Interviewer: What surface of the target does the binder cover?

Designer: A largely nonpolar stretch of strands, bordered by loops carrying acidic side chains. The target is a DUF3052 domain-containing protein from an unclassified Azospirillum, and the binder is a nanobody. All structures and outcomes here are computed rather than measured.

Interviewer: Numbering runs sequentially along each chain, not by an antibody scheme. The target is: MPDTLPETLLLTPGTRARLIGLPKSLAPLFEPLPPGVHLNESGAEPAGWLMLFAKDRPALDAFATVAVSEVAYDGVLWIAHREDHLPADTVRQAMEPFGFDAVAAAPLTEAWMALRFRPKERVAPEI

The starting nanobody is: QVQLVESGGGLVQAGGSLRLSCAASGRSFSLFIMGWFRQAPGKEREFVAAISRGGGTTYYADSVKGRFTISRDNAKNTVYLQMNSLKPEDTAVYYCAAILALDLLNLNNVPKAYWGQGTQVTVSS

Computed backbone of the complex, before any changes:
């Protein structure tokens, strides 16, 4: 039995959340939000859950800094990307200078995949 | 609500090749990351390979990199595992999995997935 999309994406009730660059065509994926989830505006307190939507490399480059600055330390950070325009490895490499490692992958739609990131110091070293 | 049926297993000599297939029934095939796992007698099930919904990203266990190739055909609701340069250590029951989310730090950790019944692969020395 599959989880709901919010459960898969770790978007829990009561969370302060942020969506950056959400395409209108994907809006139904986030309606309704779980109970008590509130969408932050730009410049609000750090979000415990954040998803950046990057259709291509320029979009990722334009907004990655904002996403990192607006998510709480070790909050849930997702980068949604179009595989045909922005390969997963390119997203991982783009996030490397910010000190983030990809820790999970989840499908959103036929065209969009999402990668979840954590600060490198929070990822257990491989032994 | 997905049913997965593996096929293509069998007996092969070391150095040989096999191609496994996993046919899916149900409308949700196109929403899953698809994967292959294997379990040898007396061992825990281990990750072999996974492929993103669109096929643009693949993941492999270190033990099979360069020898195995995962692919999928969404029009046929089928995922494949091409296994080349087979070794006796590859002997196991191979399971197809439909995965909701993949743990990139521990590919063996699949808390939510649908599983096939498995197909036996035996590699003789």
């Amino acid at each position: 039995m599959p989880d709901t999309l919010p459960e898969t994406l770790l978007l829990t009730p009561g969370t302060r959340a942020r969506l950056i660059g959400l395409p209108k065509s994907l809006a139904p994926l986030f309606e309704p939000l779980p109970p008590g989830v509130h969408l932050n505006e730009s410049g609000a307190e750090p979000a415990g859950w954040l998803m950046l939507f990057a259709k291509d490399r320029p979009a990722l480059d334009a907004f990655a800094t904002v996403a990192v600055s607006e998510v709480a330390y070790d909050g849930v950070l997702w980068i949604a990307h179009r595989e045909d325009h922005l390969p997963a490895d390119t997203v991982r490499q783009a996030m490397e200078p910010f000190g983030f490692d990809a820790v999970a992958a989840a499908p959103l739609t036929e065209a969009w995949m999402a990668l979840r990131f954590r600060p490198k110091e929070r990822v257990a070293p491989e032994i | 609500q997905v049913q997965l049926v593996e096929s293509g297993g069998g007996l092969v000599q070391a150095g040989g090749s096999l191609r496994l297939s996993c046919a899916a029934s149900g409308r949700s095939f196109s929403l899953f990351i698809m994967g292959w796992f294997r379990q040898a007698p007396g061992k825990e099930r281990e990750f072999v390979a996974a492929i993103s919904r669109g096929g643009g990203t693949t993941y492999y266990a270190d033990s099979v990199k360069g020898r195995f190739t995962i692919s999928r055909d969404n029009a046929k609701n089928t995922v494949y595992l091409q296994m080349n340069s087979l070794k006796p250590e590859d002997t196991a029951v191979y399971y197809c999995a439909a995965i909701l989310a993949l743990d990139l730090l521990n590919l063996n950790n699949v808390p939510k997935a649908y599983w096939g019944q498995g197909t036996q692969v035996t590699v003789s020395s």

What happens when the binder's leucine 105 goes to glycine?

Designer: Computed binding goes down, so leucine stays. In CDR3, Leu105 rests against the target's Val103 and Val123. Glycine leaves the model without a reliable pose, probably because it removes that hydrophobic contact and loosens the loop.

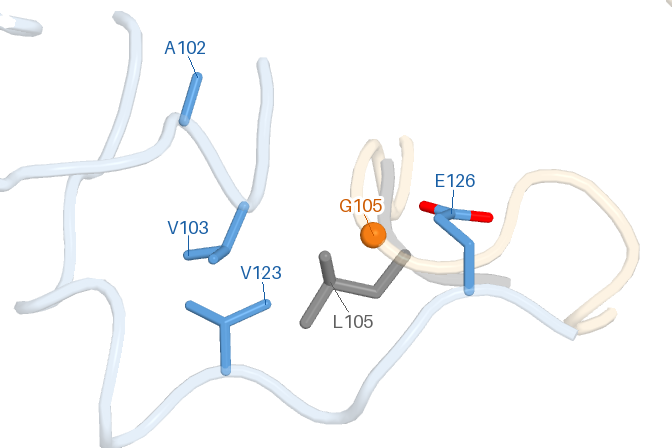
Leucine 105 to glycine near the target's Val103 and Val123, with the old side chain gray, the new one orange and target residues blue. These views use one predicted model apiece and draw its polar contacts as dashes; the discussion ignores those that don't recur across predictions.

Interviewer: And alanine 101 to leucine, in the same loop?

Designer: This mutant scores above the start and becomes the working design. Alanine only grazes the target's Thr8, Ala105 and Ala106. Leucine reaches far enough to pack against Thr8, and plausibly fills spare room there.

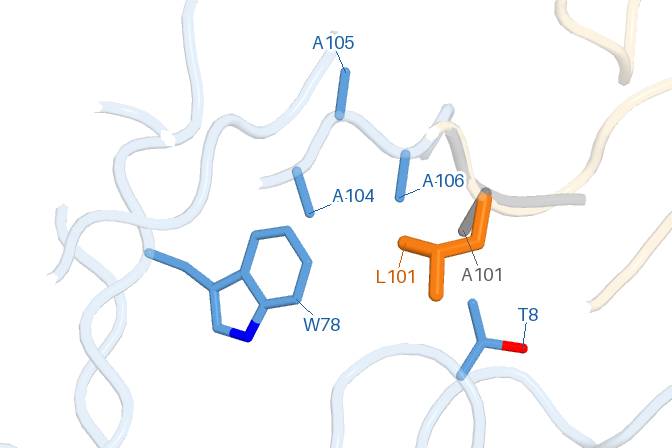
Alanine 101 to leucine, with the target's Thr8, Trp78, Ala105 and Ala106.

Interviewer: What about glycine 54 to leucine, in CDR2?

Designer: Computed binding goes up, and the mutation is kept. Glycine hardly meets the target's Glu83 and Glu110, whereas leucine lies against Glu83 and Asp84 and hydrogen-bonds to Glu83 through its backbone. Nearby, the binder's Arg53 gains a bond to the backbone of target Trp112, and Gly56 gains a backbone bond to Glu83 as Thr57 loses its own. Both the added packing and this rearrangement may help.

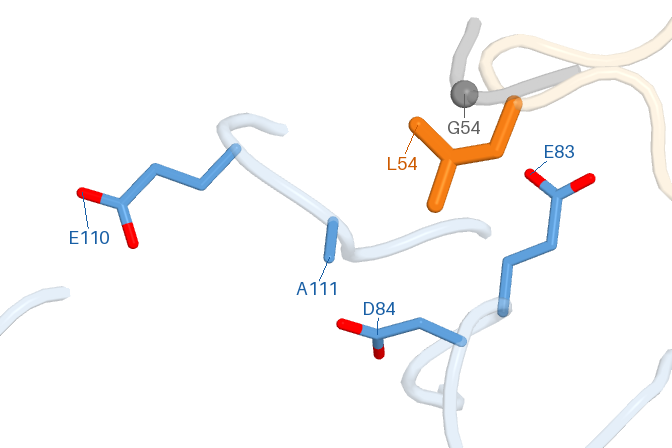
Leucine replacing glycine 54, beside the target's Glu83, Asp84 and Glu110.

Interviewer: How does leucine 101 to glutamate fare?

Designer: It scores far below the working design and is dropped. Leucine now sits lightly against the target's Thr8, Trp78 and Ala104 to Ala106. With glutamate, no dependable pose emerges. A charge is probably costly to shield from water in such nonpolar surroundings.

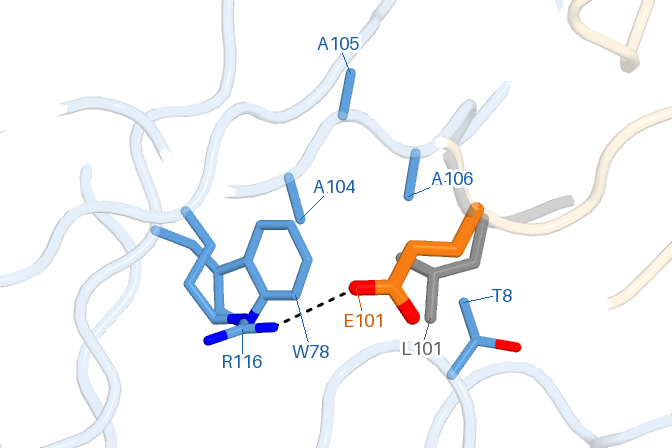
Leucine 101 to glutamate, with the target's Thr8, Trp78, Ala105 and Arg116.

Interviewer: In CDR1, what does phenylalanine 32 to tyrosine do?

Designer: Computed binding holds about level, so phenylalanine remains. Either ring only brushes the target's Pro107, leaving the added hydroxyl little to do. The binder's Gly55 picks up a backbone hydrogen bond to target Glu83, with no evident benefit.

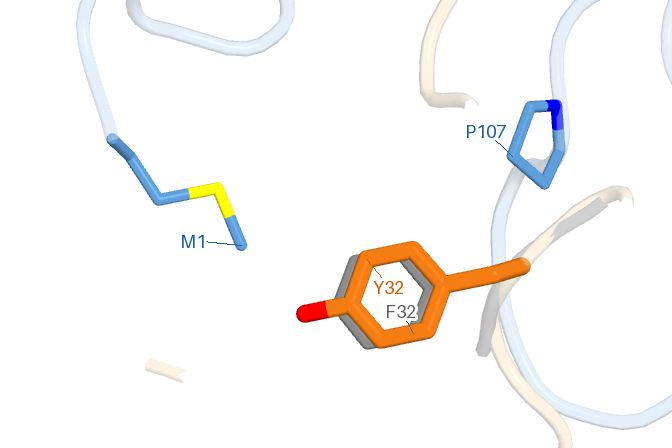
Phenylalanine 32 to tyrosine, near the target's Met1 and Pro107.

Interviewer: And glycine 56 to tyrosine?

Designer: Up goes computed binding, and tyrosine joins the working design. Glycine offers a backbone hydrogen bond to the target's Glu83, while tyrosine instead packs against Glu83 and Asp84. Covering more of that loop may be the advantage at this stage.

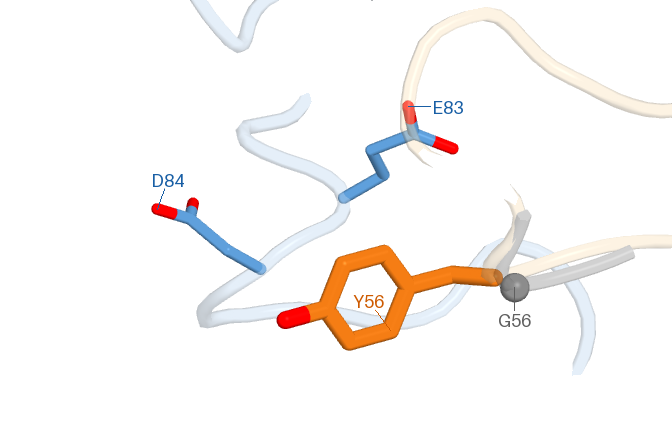
Tyrosine replacing glycine 56, beside the target's Glu83 and Asp84.

Interviewer: What comes of arginine 53 to proline?

Designer: The mutant scores above the working design and replaces it. Arginine contacts the target's Pro107, Thr109, Glu110 and Met113, and hydrogen-bonds to the backbone of Glu110 and Trp112. Proline keeps only the packing on Glu110 and Met113, but the binder's Leu31 now settles against target Thr109, and Leu101 returns to Thr8. Proline may stiffen CDR2 and let the binder seat better, outweighing the lost bonds.

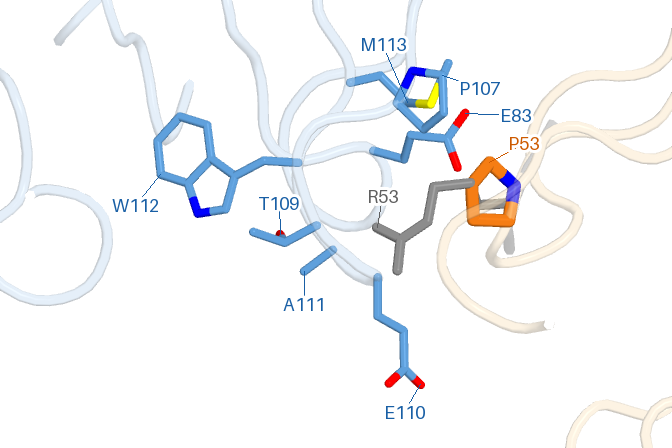
Arginine 53 to proline, with the target's Pro107, Thr109, Glu110, Trp112 and Met113.

Interviewer: Next door, serine 52 to glycine?

Designer: Computed binding goes down sharply, so serine stays. Ser52 hydrogen-bonds to the target's Glu83, while glycine scarcely reaches Glu83 or Met113. The binder's Tyr56 and Thr57 gain backbone bonds to Glu83, and Leu54 gains contact with Asp84, but these do not compensate. The serine hydroxyl seems to be a particularly well-placed partner for that carboxylate.

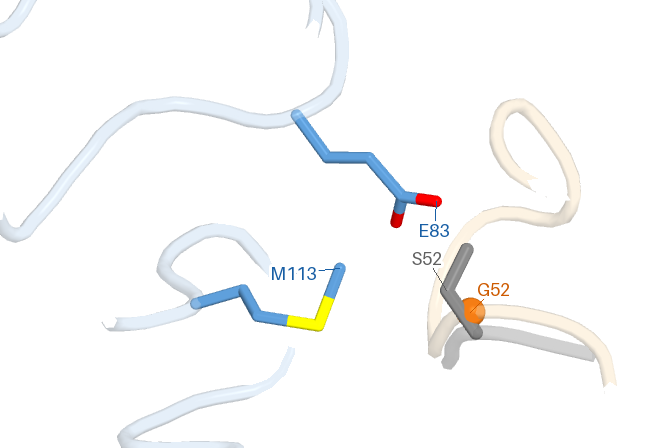
Serine 52 to glycine, with the target's Glu83 and Met113.

Interviewer: What about lysine 112 to asparagine, in CDR3?

Designer: It scores about even with the working design and is not adopted. The binder's Lys112, which starts out in a salt bridge with target Asp3, by now lies against Thr8. Asparagine touches Pro2 and hydrogen-bonds to Thr8 and the backbone of Asp3. Those bonds may merely replace ones otherwise made with water.

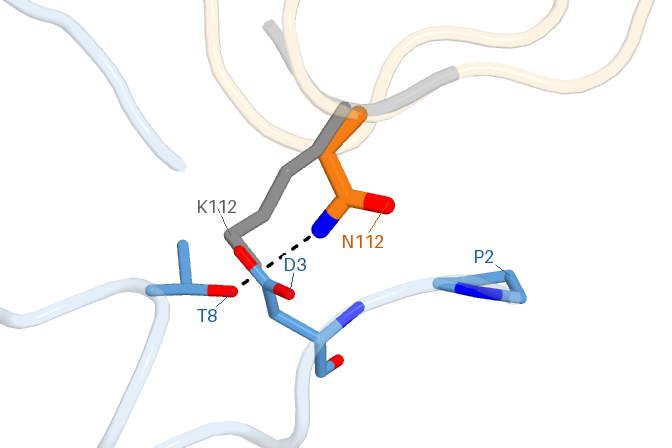
Lysine 112 to asparagine, near the target's Pro2, Asp3 and Thr8.

Interviewer: And leucine 101 to glycine?

Designer: That scores below the working design, which keeps leucine. Packing against the target's Thr8 gives way to faint contact with Thr8, Ala105 and Ala106. Together with alanine and glutamate, this suggests the position favors nonpolar bulk.

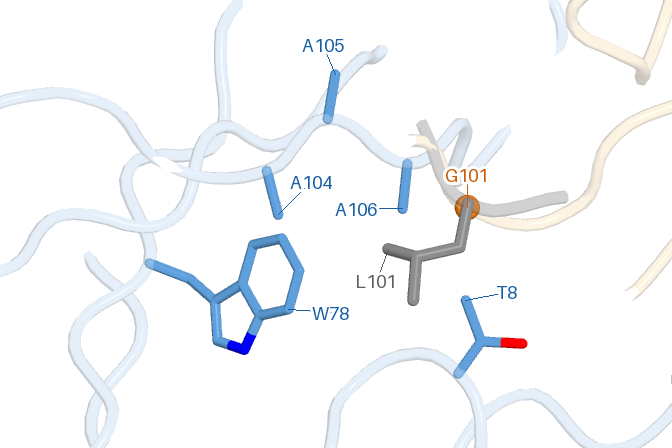
Glycine replacing leucine 101, with the target's Thr8, Trp78, Ala105 and Ala106.

Interviewer: How about leucine 102 to phenylalanine?

Designer: Computed binding barely moves, and leucine is retained. Both residues make the same backbone-to-backbone hydrogen bond with the target's Ala105, which needs no particular side chain. The binder's Leu54 gains contact with target Asp84 while Leu101 loses Thr8, so that one contact is probably not all Leu101 offers.

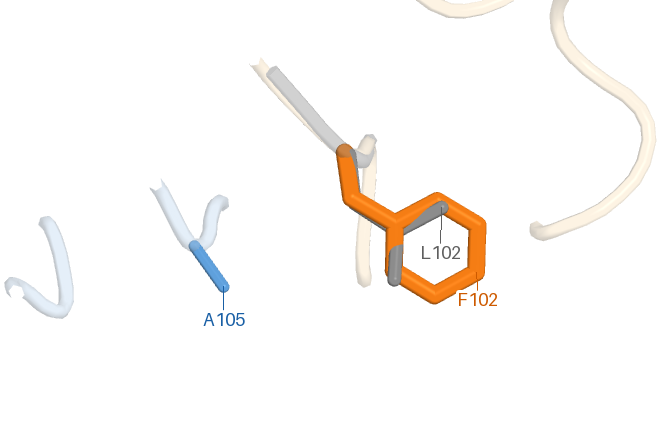
Leucine 102 to phenylalanine, beside the target's Ala105.

Interviewer: Back in CDR1, isoleucine 33 to glutamine?

Designer: Computed binding goes down steeply, and the mutation is discarded. Isoleucine sits on the target's Ala105, Pro107 and Met113. Glutamine keeps these contacts and adds a hydrogen bond to the Ala105 backbone. Elsewhere, the binder's Tyr56 gains a backbone bond to target Glu83, and Leu54 slips off Glu110. The likely cost is burying a polar amide on a hydrophobic patch.

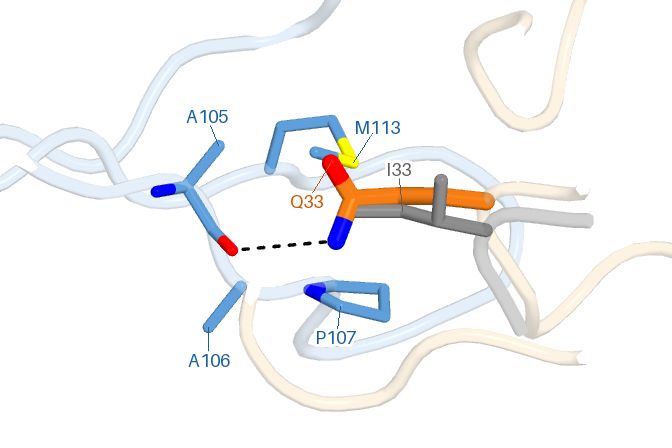
Isoleucine 33 to glutamine, with the target's Ala105, Pro107 and Met113.

Interviewer: And isoleucine 33 to valine?

Designer: This one scores roughly level, so isoleucine stays. Valine loses the target's Ala105 but still covers Pro107 and Met113. Nonpolar character seems to matter more here than one extra carbon.

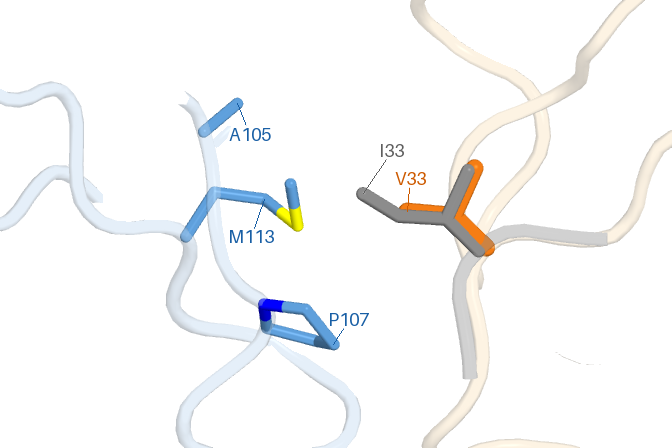
Valine replacing isoleucine 33, with the target's Ala105, Pro107 and Met113.

Interviewer: What does tyrosine 56 to glycine do?

Designer: Computed binding is essentially unchanged, and tyrosine is kept. Its packing on the target's Glu83 and Asp84 shrinks to a slight touch on Glu83. The contacts do not explain why undoing an earlier gain costs so little. Pro53 has arrived since then and may make the ring less necessary.

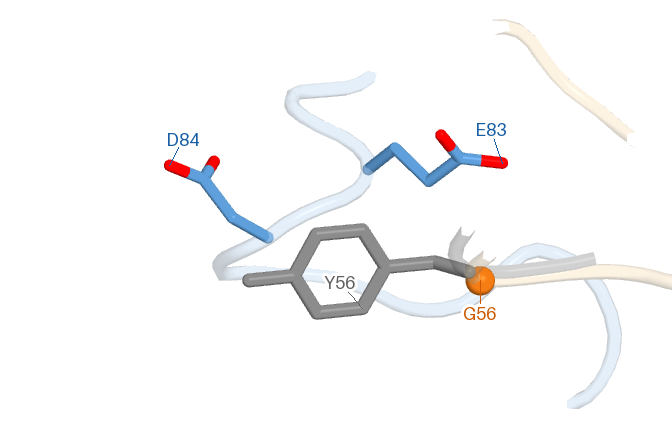
Tyrosine 56 to glycine, near the target's Glu83 and Asp84.

Interviewer: And tyrosine 56 to histidine?

Designer: The mutant scores alongside the working design, which stays as it is. Histidine lies against the target's Glu83 and Asp84 just as tyrosine does. With glycine also tolerated, the position appears permissive in this background.

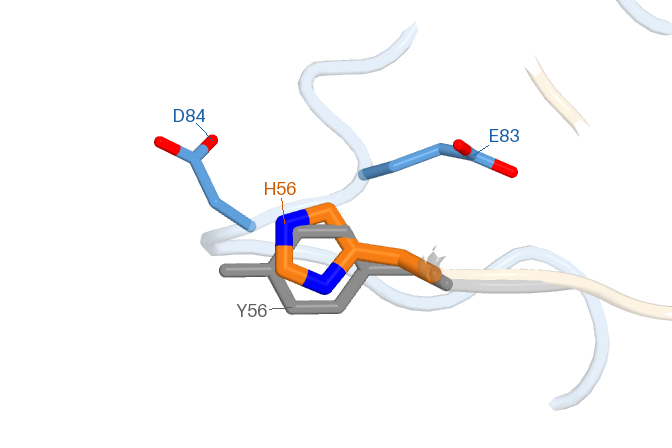
Histidine replacing tyrosine 56, beside the target's Glu83 and Asp84.

Interviewer: Which design comes out best overall?

Designer: The one combining arginine 53 to proline, glycine 54 to leucine, glycine 56 to tyrosine and alanine 101 to leucine. Its computed binding is far above the start, and its interface is predicted with confidence. Its sequence is: QVQLVESGGGLVQAGGSLRLSCAASGRSFSLFIMGWFRQAPGKEREFVAAISPLGYTTYYADSVKGRFTISRDNAKNTVYLQMNSLKPEDTAVYYCAAILLLDLLNLNNVPKAYWGQGTQVTVSS

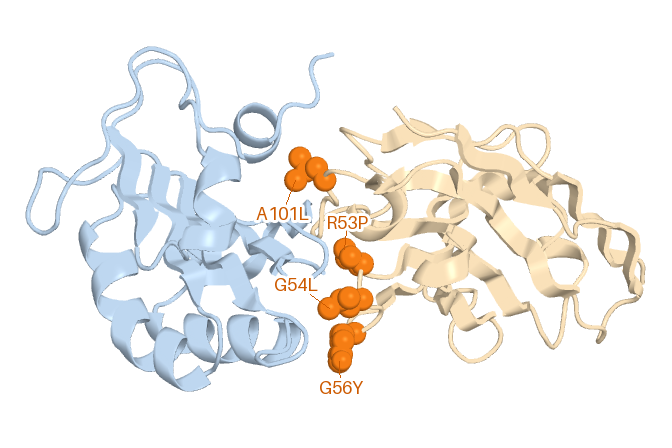
The whole final complex, with the target pale blue, the binder pale orange and the side chains that differ from the start as orange spheres.

Interviewer: So what does this target want from a binder?

Designer: The predictions favor nonpolar side chains over its strands: isoleucine or valine at binder position 33 against target Pro107 and Met113, Leu101 near Thr8, and Leu105 against Val103 and Val123. The binder's Leu102 and Leu104 pair their backbones with target Ala105 and Val103, though position 104 is never varied.

At the acidic loops, they favor the binder's Ser52 bonding to target Glu83, with Pro53 against Glu110 and Met113, and Leu54 ending up against Glu110 and Ala111. Binder positions 32, 56, 102 and 112 tolerate the alternatives tried in their latest settings.

They disfavor glycine at binder positions 52, 101 and 105, a charge like glutamate's at 101, and a polar amide at 33, even when it brings an extra hydrogen bond.